User: The target is the molybdopterin synthase sulfur carrier subunit from Mucor.

Target sequence: MVDYIKVLYFAGVKDVTCKESEDVEIPADNWTLSDLTTLLITKYGDKLKELLSMSMYAIDMDYVEKDKESTTILKPNAEVAIIPPVSGG

Starting nanobody: EVQLVESGGGLVQPGGSLRLSCAASGRTISDYFIGWFRQAPGQEREFVALILPRGSVTDYSDSAKGRFTISRDNAKNTVYLQMNSLKPEDTGVYFCAAYSSRDPYKVYWGQGTQVTVSS

This is the structural model for those sequences.
Amino acid sequence: MVDYIKVLYFAGVKDVTCKESEDVEIPADNWTLSDLTTLLITKYGDKLKELLSMSMYAIDMDYVEKDKESTTILKPNAEVAIIPPVSGG
Amino acid sequence: EVQLVESGGGLVQPGGSLRLSCAASGRTISDYFIGWFRQAPGQEREFVALILPRGSVTDYSDSAKGRFTISRDNAKNTVYLQMNSLKPEDTGVYFCAAYSSRDPYKVYWGQGTQVTVSS
Repeated sequence: MVDYIKVLYFAGVKDVTCKESEDVEIPADNWTLSDLTTLLITKYGDKLKELLSMSMYAIDMDYVEKDKESTTILKPNAEVAIIPPVSGG
Repeated sequence: EVQLVESGGGLVQPGGSLRLSCAASGRTISDYFIGWFRQAPGQEREFVALILPRGSVTDYSDSAKGRFTISRDNAKNTVYLQMNSLKPEDTGVYFCAAYSSRDPYKVYWGQGTQVTVSS
């Protein structure tokens, strides 16, 4: 059985990923938001890296503080939204 | 600090194969996410493939699926990209990058290896 989470992309993040959402496979080990950050930066590169550094995660509508990302465990079927800052262009 | 050196690039005819290597030094890369990227002249660097630290999960760009395979040999501190059925559109400089979840915003890049697919 393979576990997944659903990542939701908004605003400038959606422009970089070219997707509104993505099902992301998670390993059987404990995976954190920092692991997800690492995967996304590996996949989407420096443009997403900059946006993520300024963005907040929300899991099932609850914001996660940036200093808690390394300790926040992702559970199967979680919905993880990436909330970027307003782009000034 | 991690240092990455890509190798295995070269000139190949359409339909041919190449195996790229990304050899790491300074630190073991067993706990790193490793990605392969490519860049054609005048284009942005584009994602090709990634592999998770344990190698249990891989992902590929649409253009790479079915033709390229990423793998790792943690004992040799090396990640490979096997490229089959090469096309002229695959031409570019191929880079590997290493990312750690302990500091996802710090990336280590190699210098790149040239792949040219031409008759």

Advisor: All structures and binding effects discussed here are computed by a model, not measured.

User: Numbering sequentially along each chain, what happens if the nanobody takes F to S at position 33 and S to T at position 100?

Advisor: Predicted binding is weaker. In CDR1, F33 rests against target W31, D35, T38 and L39, while S100 in CDR3 only grazes target T38. The mutant cannot be placed reliably, so its contacts are unknown, but losing a large ring from a largely nonpolar patch is a plausible cause. The starting design remains the parent.

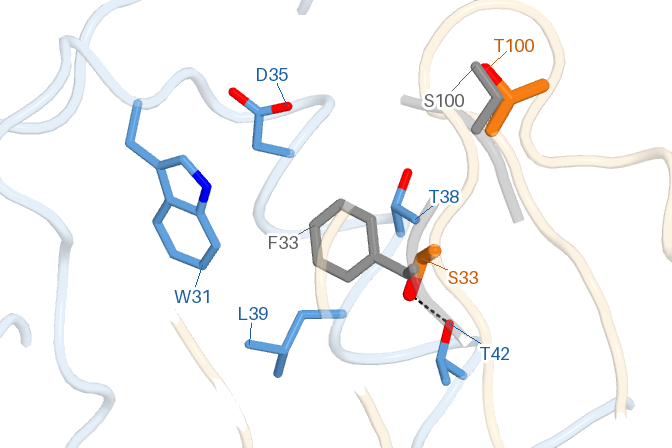
F to S at 33 and S to T at 100 are shown by target W31, D35, T38, L39 and T42, with old side chains gray, new ones orange and target residues blue. Here and below, any dashes link polar atoms that lie close in one sampled model; a bond that most other predictions lack is treated as absent in the text.

User: What about F to S at position 33 with V to T at position 57?

Advisor: Predicted affinity is again lower, and the binding mode is uncertain. V57 in CDR2 lies against target E25 in the parent. Both mutants so far share S33, which casts suspicion on the missing ring without isolating it.

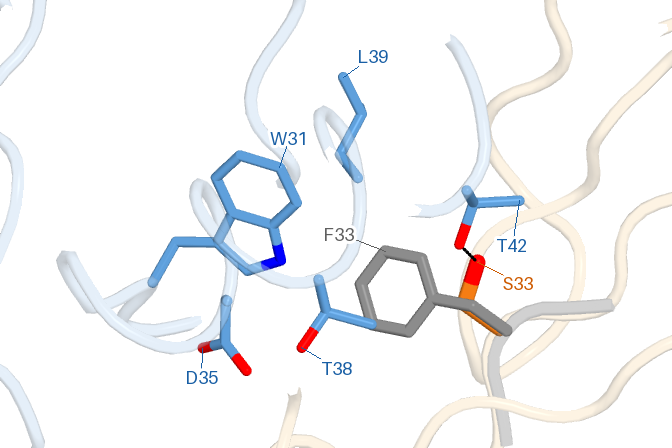
F to S at 33 is shown with target W31, D35, T38, L39 and T42.

User: And V to I at position 57 with Y to K at position 105?

Advisor: The pair is predicted to be harmful, with no dependable pose. The parent's Y105, in CDR3, spreads across target T37, I41, K49, L52 and S53. Lysine may suit that site poorly, lacking a flat ring and bringing positive charge near K49.

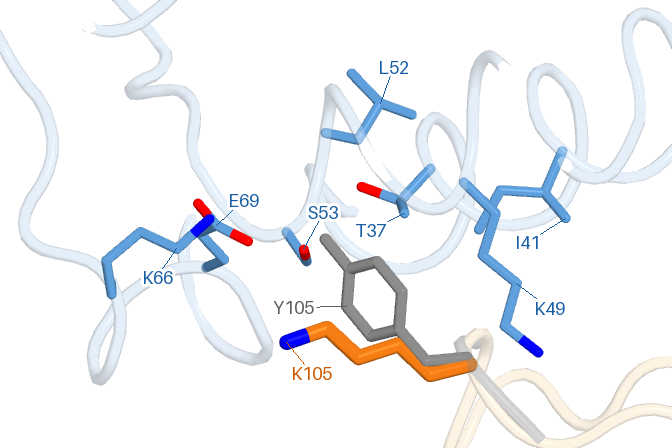
Y to K at 105 appears among target T37, I41, K49, L52, S53, K66 and E69.

User: How does S to G at position 100 fare with Y to E at position 105?

Advisor: Predicted binding is greatly reduced, and the model finds no convincing arrangement. Glutamate could in principle pair with target K49, but it gives up the tyrosine's broad surface. Glycine may also loosen CDR3.

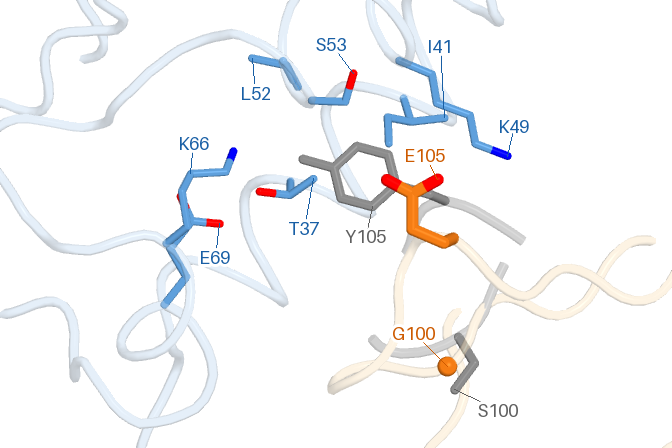
Y to E at 105 and S to G at 100 are drawn with target T37, I41, K49, L52, S53 and K66.

User: What do V to T at position 57 and Y to N at position 99 do?

Advisor: Predicted binding is improved, and this mutant becomes the parent. In CDR3, Y99 lay against target T38, I41 and T42, whereas N99 keeps only T38. T57 draws back from target E25, and the nanobody's F33 gains contact with target T42. A smaller residue at 99 may let F33 settle against the helix, though neither substitution is tested alone.

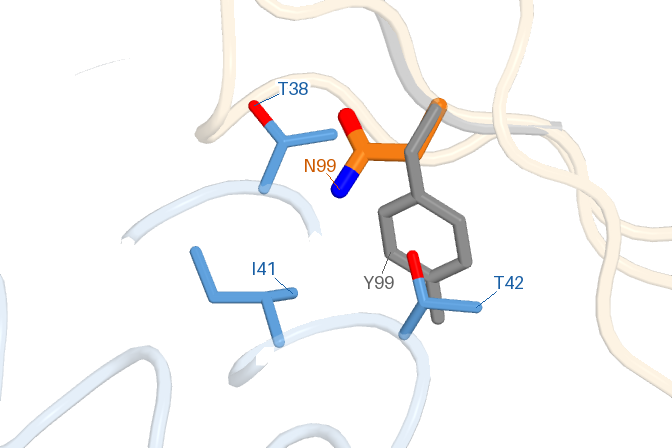
Y to N at 99 is shown facing target T38, I41 and T42.

User: On that parent, what about S to D at position 100 and Y to E at position 105?

Advisor: Predicted affinity decreases. D100 skims target T38 just as serine did. E105 keeps only target K49, losing the tyrosine's contacts with T37, I41, L52 and S53 and its hydrogen bond to the target's L52 backbone. Small gains elsewhere apparently cannot replace that coverage.

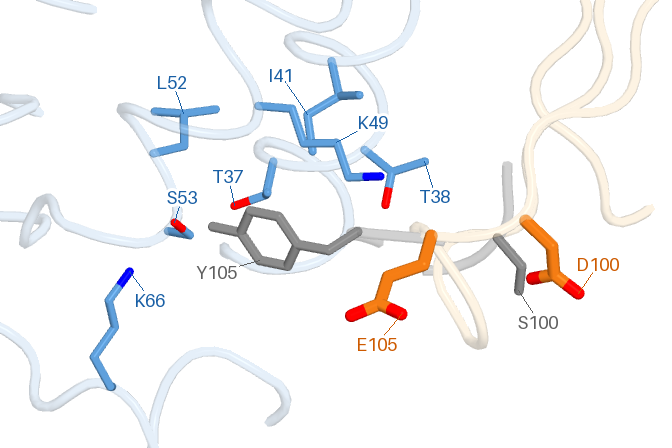
Y to E at 105 and S to D at 100 appear with target T37, T38, I41, K49, L52, S53 and K66.

User: And F to Y at position 33 with L to W at position 50?

Advisor: Predicted binding is much weaker, with no trustworthy pose. The parent's F33 and its CDR2 residue L50 both touch target L39 and T42, and L50 also meets K43. Enlarging both neighbors may overcrowd that shared surface.

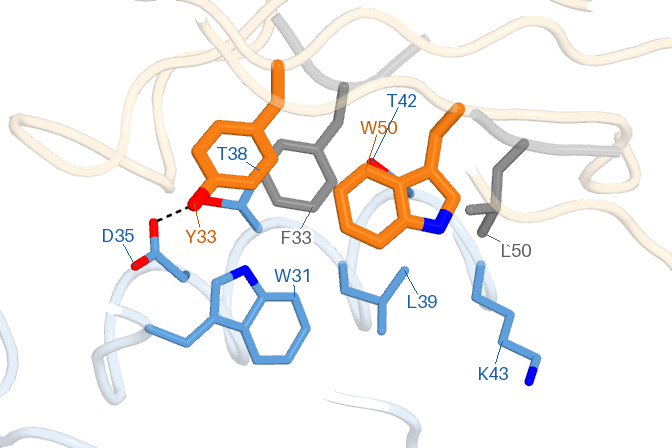
F to Y at 33 and L to W at 50 are shown against target W31, D35, T38, L39, T42 and K43.

User: What follows from S to F at position 101 and P to S at position 104?

Advisor: These CDR3 substitutions are predicted to be harmful. S101 hydrogen-bonds to target D35, which phenylalanine cannot do. F101 instead leans on target S34 and makes a backbone hydrogen bond to T38. S104 loses the proline's contact with target T37 and T38, and Y105 slips off target L52 and S53, suggesting a shifted loop.

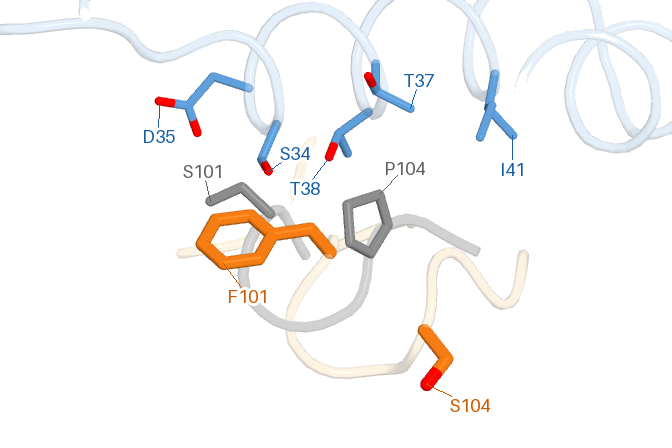
S to F at 101 and P to S at 104 are drawn by target S34, D35, T37, T38 and I41.

User: Suppose F to Y at position 33 accompanies P to S at position 104?

Advisor: Predicted binding is essentially unchanged, so the parent stays. Y33 trades packing against target W31 for a hydrogen bond to it, and also bonds to D35. S104 keeps contact with target T37 and T38 and hydrogen-bonds to T38 and the S34 backbone. The new bonds may only repay the cost of removing water from polar groups. This tolerance points to W50 and F101 as the likelier problems in the previous two mutants.

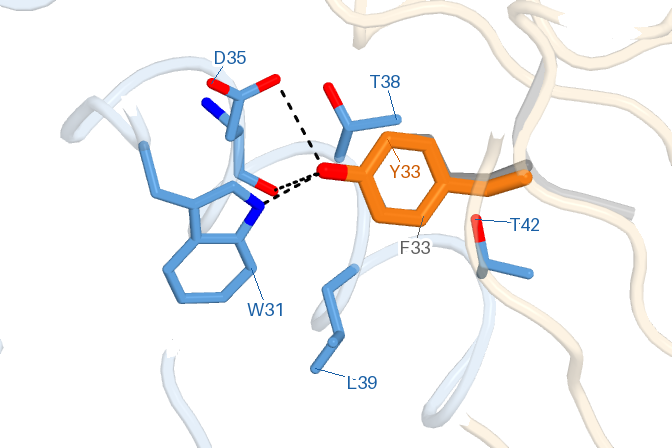
F to Y at 33 is shown beside target W31, D35, T38, L39 and T42.

User: What about N to F at position 99 and V to T at position 107?

Advisor: Predicted affinity is lower. F99 contacts target I41 and T42 instead of T38, while the nanobody's F33 loses T42. In CDR3, V107 hardly reached the target, and T107 adds a hydrogen bond to its K49. As with tyrosine, a ring at 99 seems to compete with F33 for T42.

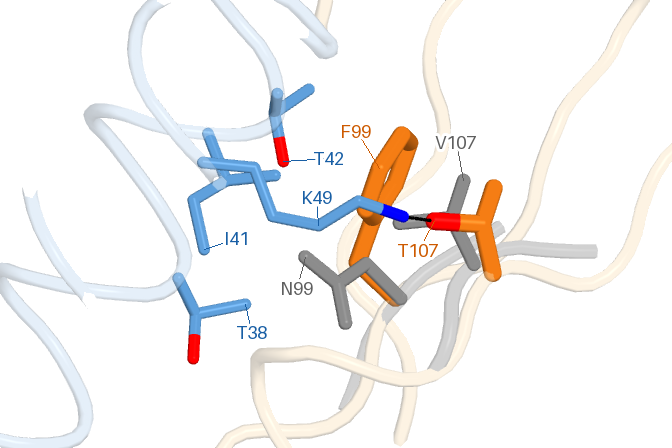
N to F at 99 and V to T at 107 appear with target T38, I41, T42 and K49.

User: And S to N at position 101 with P to F at position 104?

Advisor: Predicted binding is reduced. N101 loses the hydrogen bond to target D35, F104 leaves target T37 and T38, and Y105 lets go of target L52. Despite some gains elsewhere, the bulkier pair appears to fit the helix less closely.

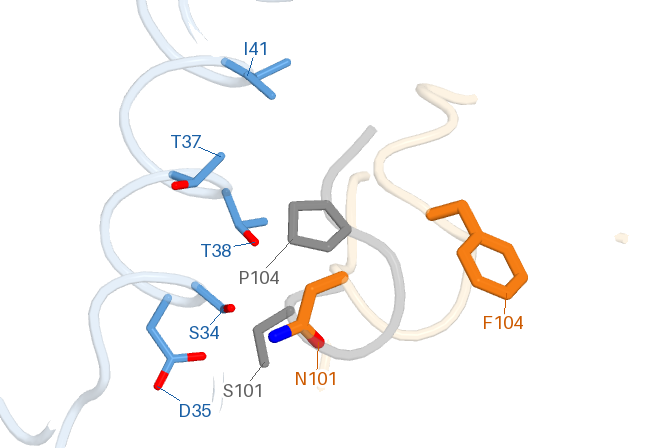
S to N at 101 and P to F at 104 are shown near target S34, D35, T37, T38 and I41.

User: How about F to H at position 33 and N to Y at position 99?

Advisor: Predicted affinity decreases sharply, and the complex cannot be modelled with confidence. Histidine is more polar than phenylalanine and may suit target W31 and L39 less well, while tyrosine restores bulk near target T42.

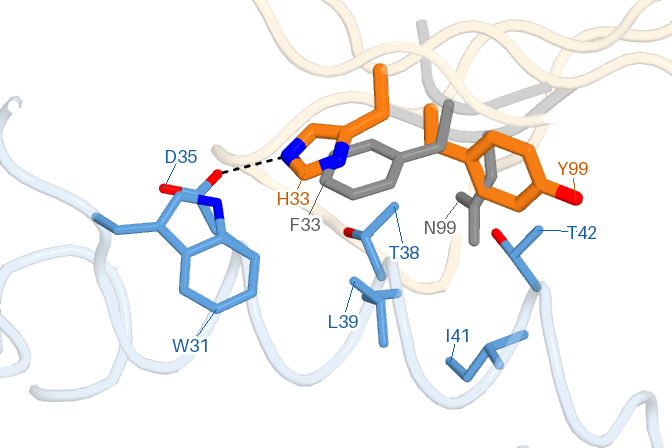
F to H at 33 and N to Y at 99 are drawn with target W31, D35, T38, L39, I41 and T42.

User: What happens with S to T at position 100 and V to G at position 107?

Advisor: Predicted binding is much stronger, making this the new parent. The contacts do not explain it: T100 still only brushes target T38, G107 brushes K49 where valine brushed I41 and K49, and N99 stops packing against T38. A more favorable CDR3 shape is one possibility, with the credit unassigned between the substitutions.

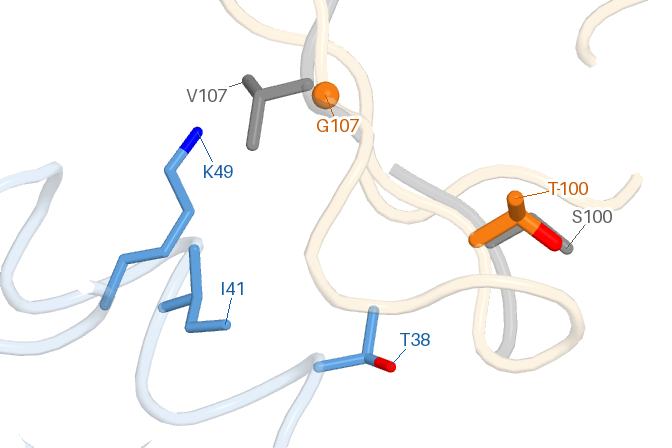
V to G at 107 and S to T at 100 are shown with target T38, I41 and K49.

User: From there, what do L to A at position 50 and T to N at position 100 do?

Advisor: Predicted affinity decreases. L50 covers target L39, T42 and K43, but alanine scarcely reaches T42, probably leaving a gap. N100 stays marginal, and the parent's hydrogen bond from the S101 backbone to target T38 disappears.

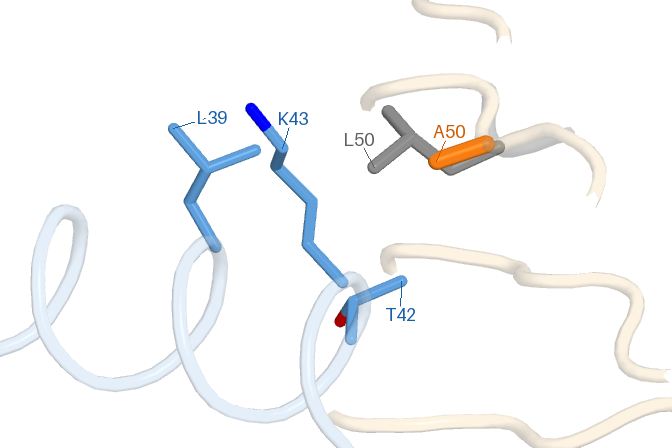
L to A at 50 is shown opposite target L39, T42 and K43.

User: And P to R at position 104 with Y to F at position 105?

Advisor: Predicted binding is weaker. R104 keeps contact with target T37, adding a hydrogen bond there and a salt bridge with E69, but it approaches the like-charged K66. F105 loses target K49 and, lacking a hydroxyl, the bond to the target's L52 backbone. The S101 backbone bond to target T38 also goes, so the losses seem to outweigh the gains.

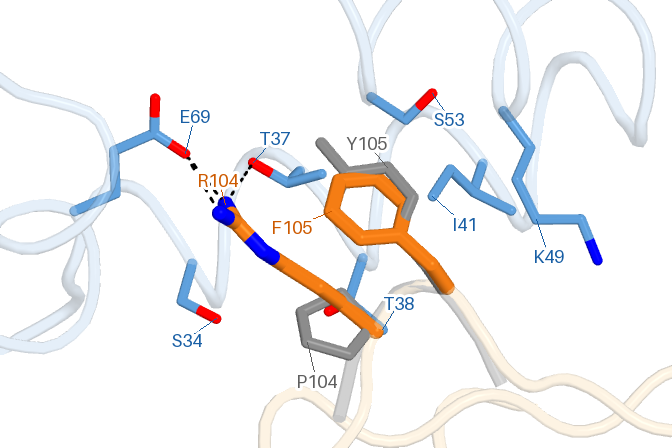
Y to F at 105 and P to R at 104 appear with target S34, T37, T38, I41, K49, S53 and E69.

User: What about L to F at position 50 and T to I at position 100?

Advisor: The pair is predicted to be very harmful. F50 touches the same target residues as leucine, and I100 remains at the edge of target T38. Only the S101 backbone bond to T38 is lost, so the contacts hardly account for such a drop. Crowding at 50 or an altered loop could contribute.

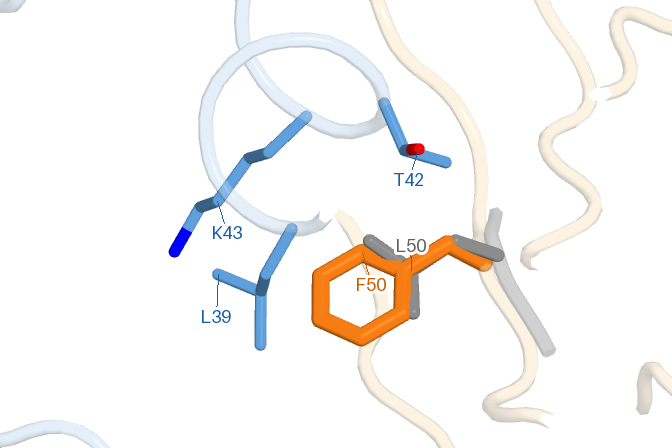
L to F at 50 is drawn against target L39, T42 and K43.

User: How do G to A at position 35 and N to S at position 99 fare?

Advisor: Predicted affinity is far lower. In this parent N99 hydrogen-bonds to target T42, and the shorter serine loses that bond. A35, like the CDR1 glycine it replaces, only skims T42, but its methyl may nudge its neighbors. Framework F37 loses target G45, and the S101 backbone loses its bond to target T38.

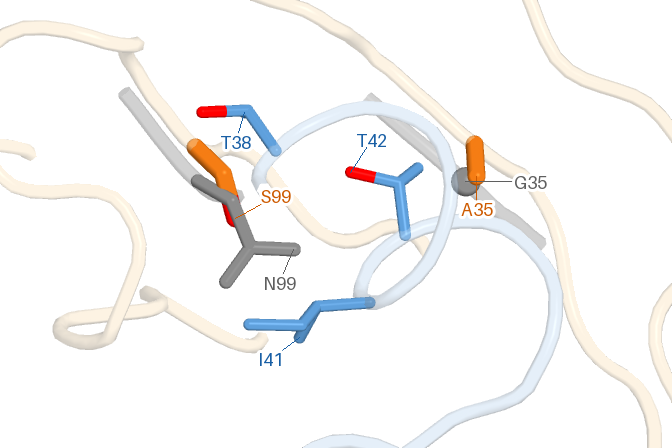
N to S at 99 and G to A at 35 are shown by target T38, I41 and T42.

User: And G to H at position 35 with L to W at position 52?

Advisor: Predicted binding is greatly reduced, and no reliable pose emerges. In the parent, the nanobody's L52 in CDR2 nestles against target P27 and W31, and its G35 lies near target T42. Either spot may lack room for a ring.

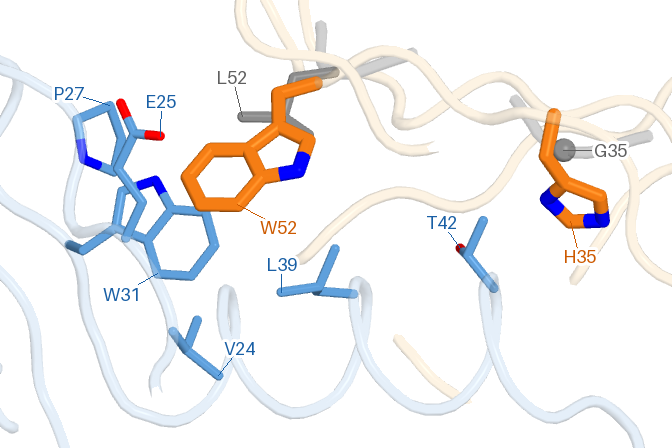
L to W at 52 and G to H at 35 appear with target V24, E25, P27, W31, L39 and T42.

User: What about D to N at position 59 and S to A at position 101?

Advisor: Predicted binding is weaker. Neutralizing D59 in CDR2 removes its salt bridge with target K43. A101 keeps its packing on target S34 and D35 and its backbone bond to T38, but loses the hydrogen bond to D35. Either polar loss could be responsible.

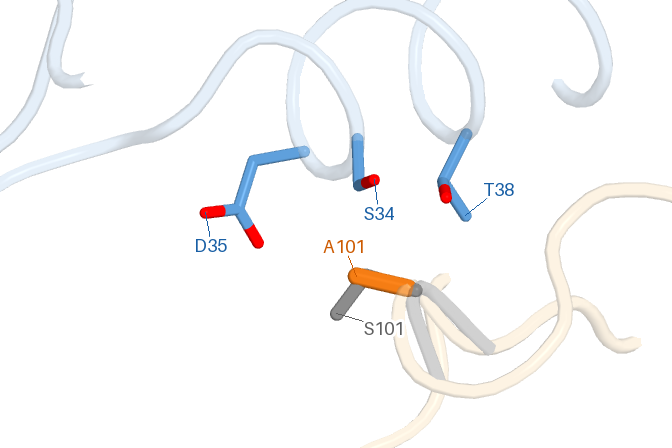
S to A at 101 is shown with target S34, D35 and T38.

User: Which design is best overall, and what does this target want?

Advisor: The best carries V to T at position 57, Y to N at position 99, S to T at position 100 and V to G at position 107. Its predicted binding is much stronger than the starting design's, and its interface is modelled confidently.

Final nanobody: EVQLVESGGGLVQPGGSLRLSCAASGRTISDYFIGWFRQAPGQEREFVALILPRGSTTDYSDSAKGRFTISRDNAKNTVYLQMNSLKPEDTGVYFCAANTSRDPYKGYWGQGTQVTVSS

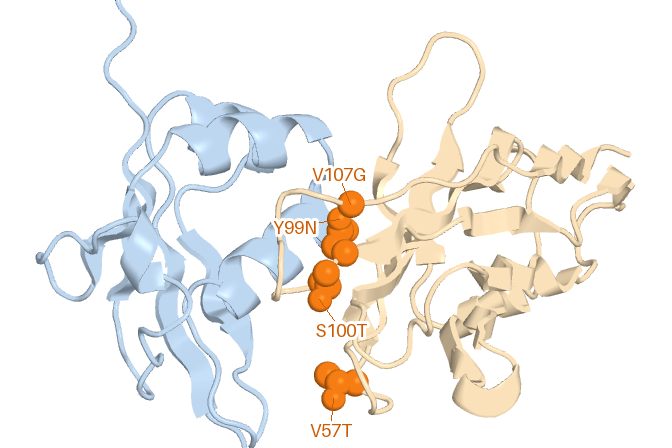
The whole final complex shows the target in pale blue, the nanobody in pale orange and the substituted side chains as orange spheres.

The predictions favor close coverage of the target's helical face from S34 to K43 and the residues flanking it. On the nanobody, that means an aromatic at 33, phenylalanine or possibly tyrosine, by target W31 and L39, leucines at 50 and 52, and tyrosine at 105 reaching target I41 and the L52 backbone.

Compact polar side chains suit the middle: N99 bonds to target T42 and S101 to target D35. Around the edge, the nanobody's D59, E44 and R54 pair with target K43, K47 and D29, respectively, though only D59 is varied here. T100 with G107 is favored despite little direct contact.

Since the substitutions come in pairs, individual preferences remain inferences. The predictions argue against serine or histidine at 33, charge at 105, rings at 50, 52 or 99, shrinking L50, enlarging G35 and replacing S101.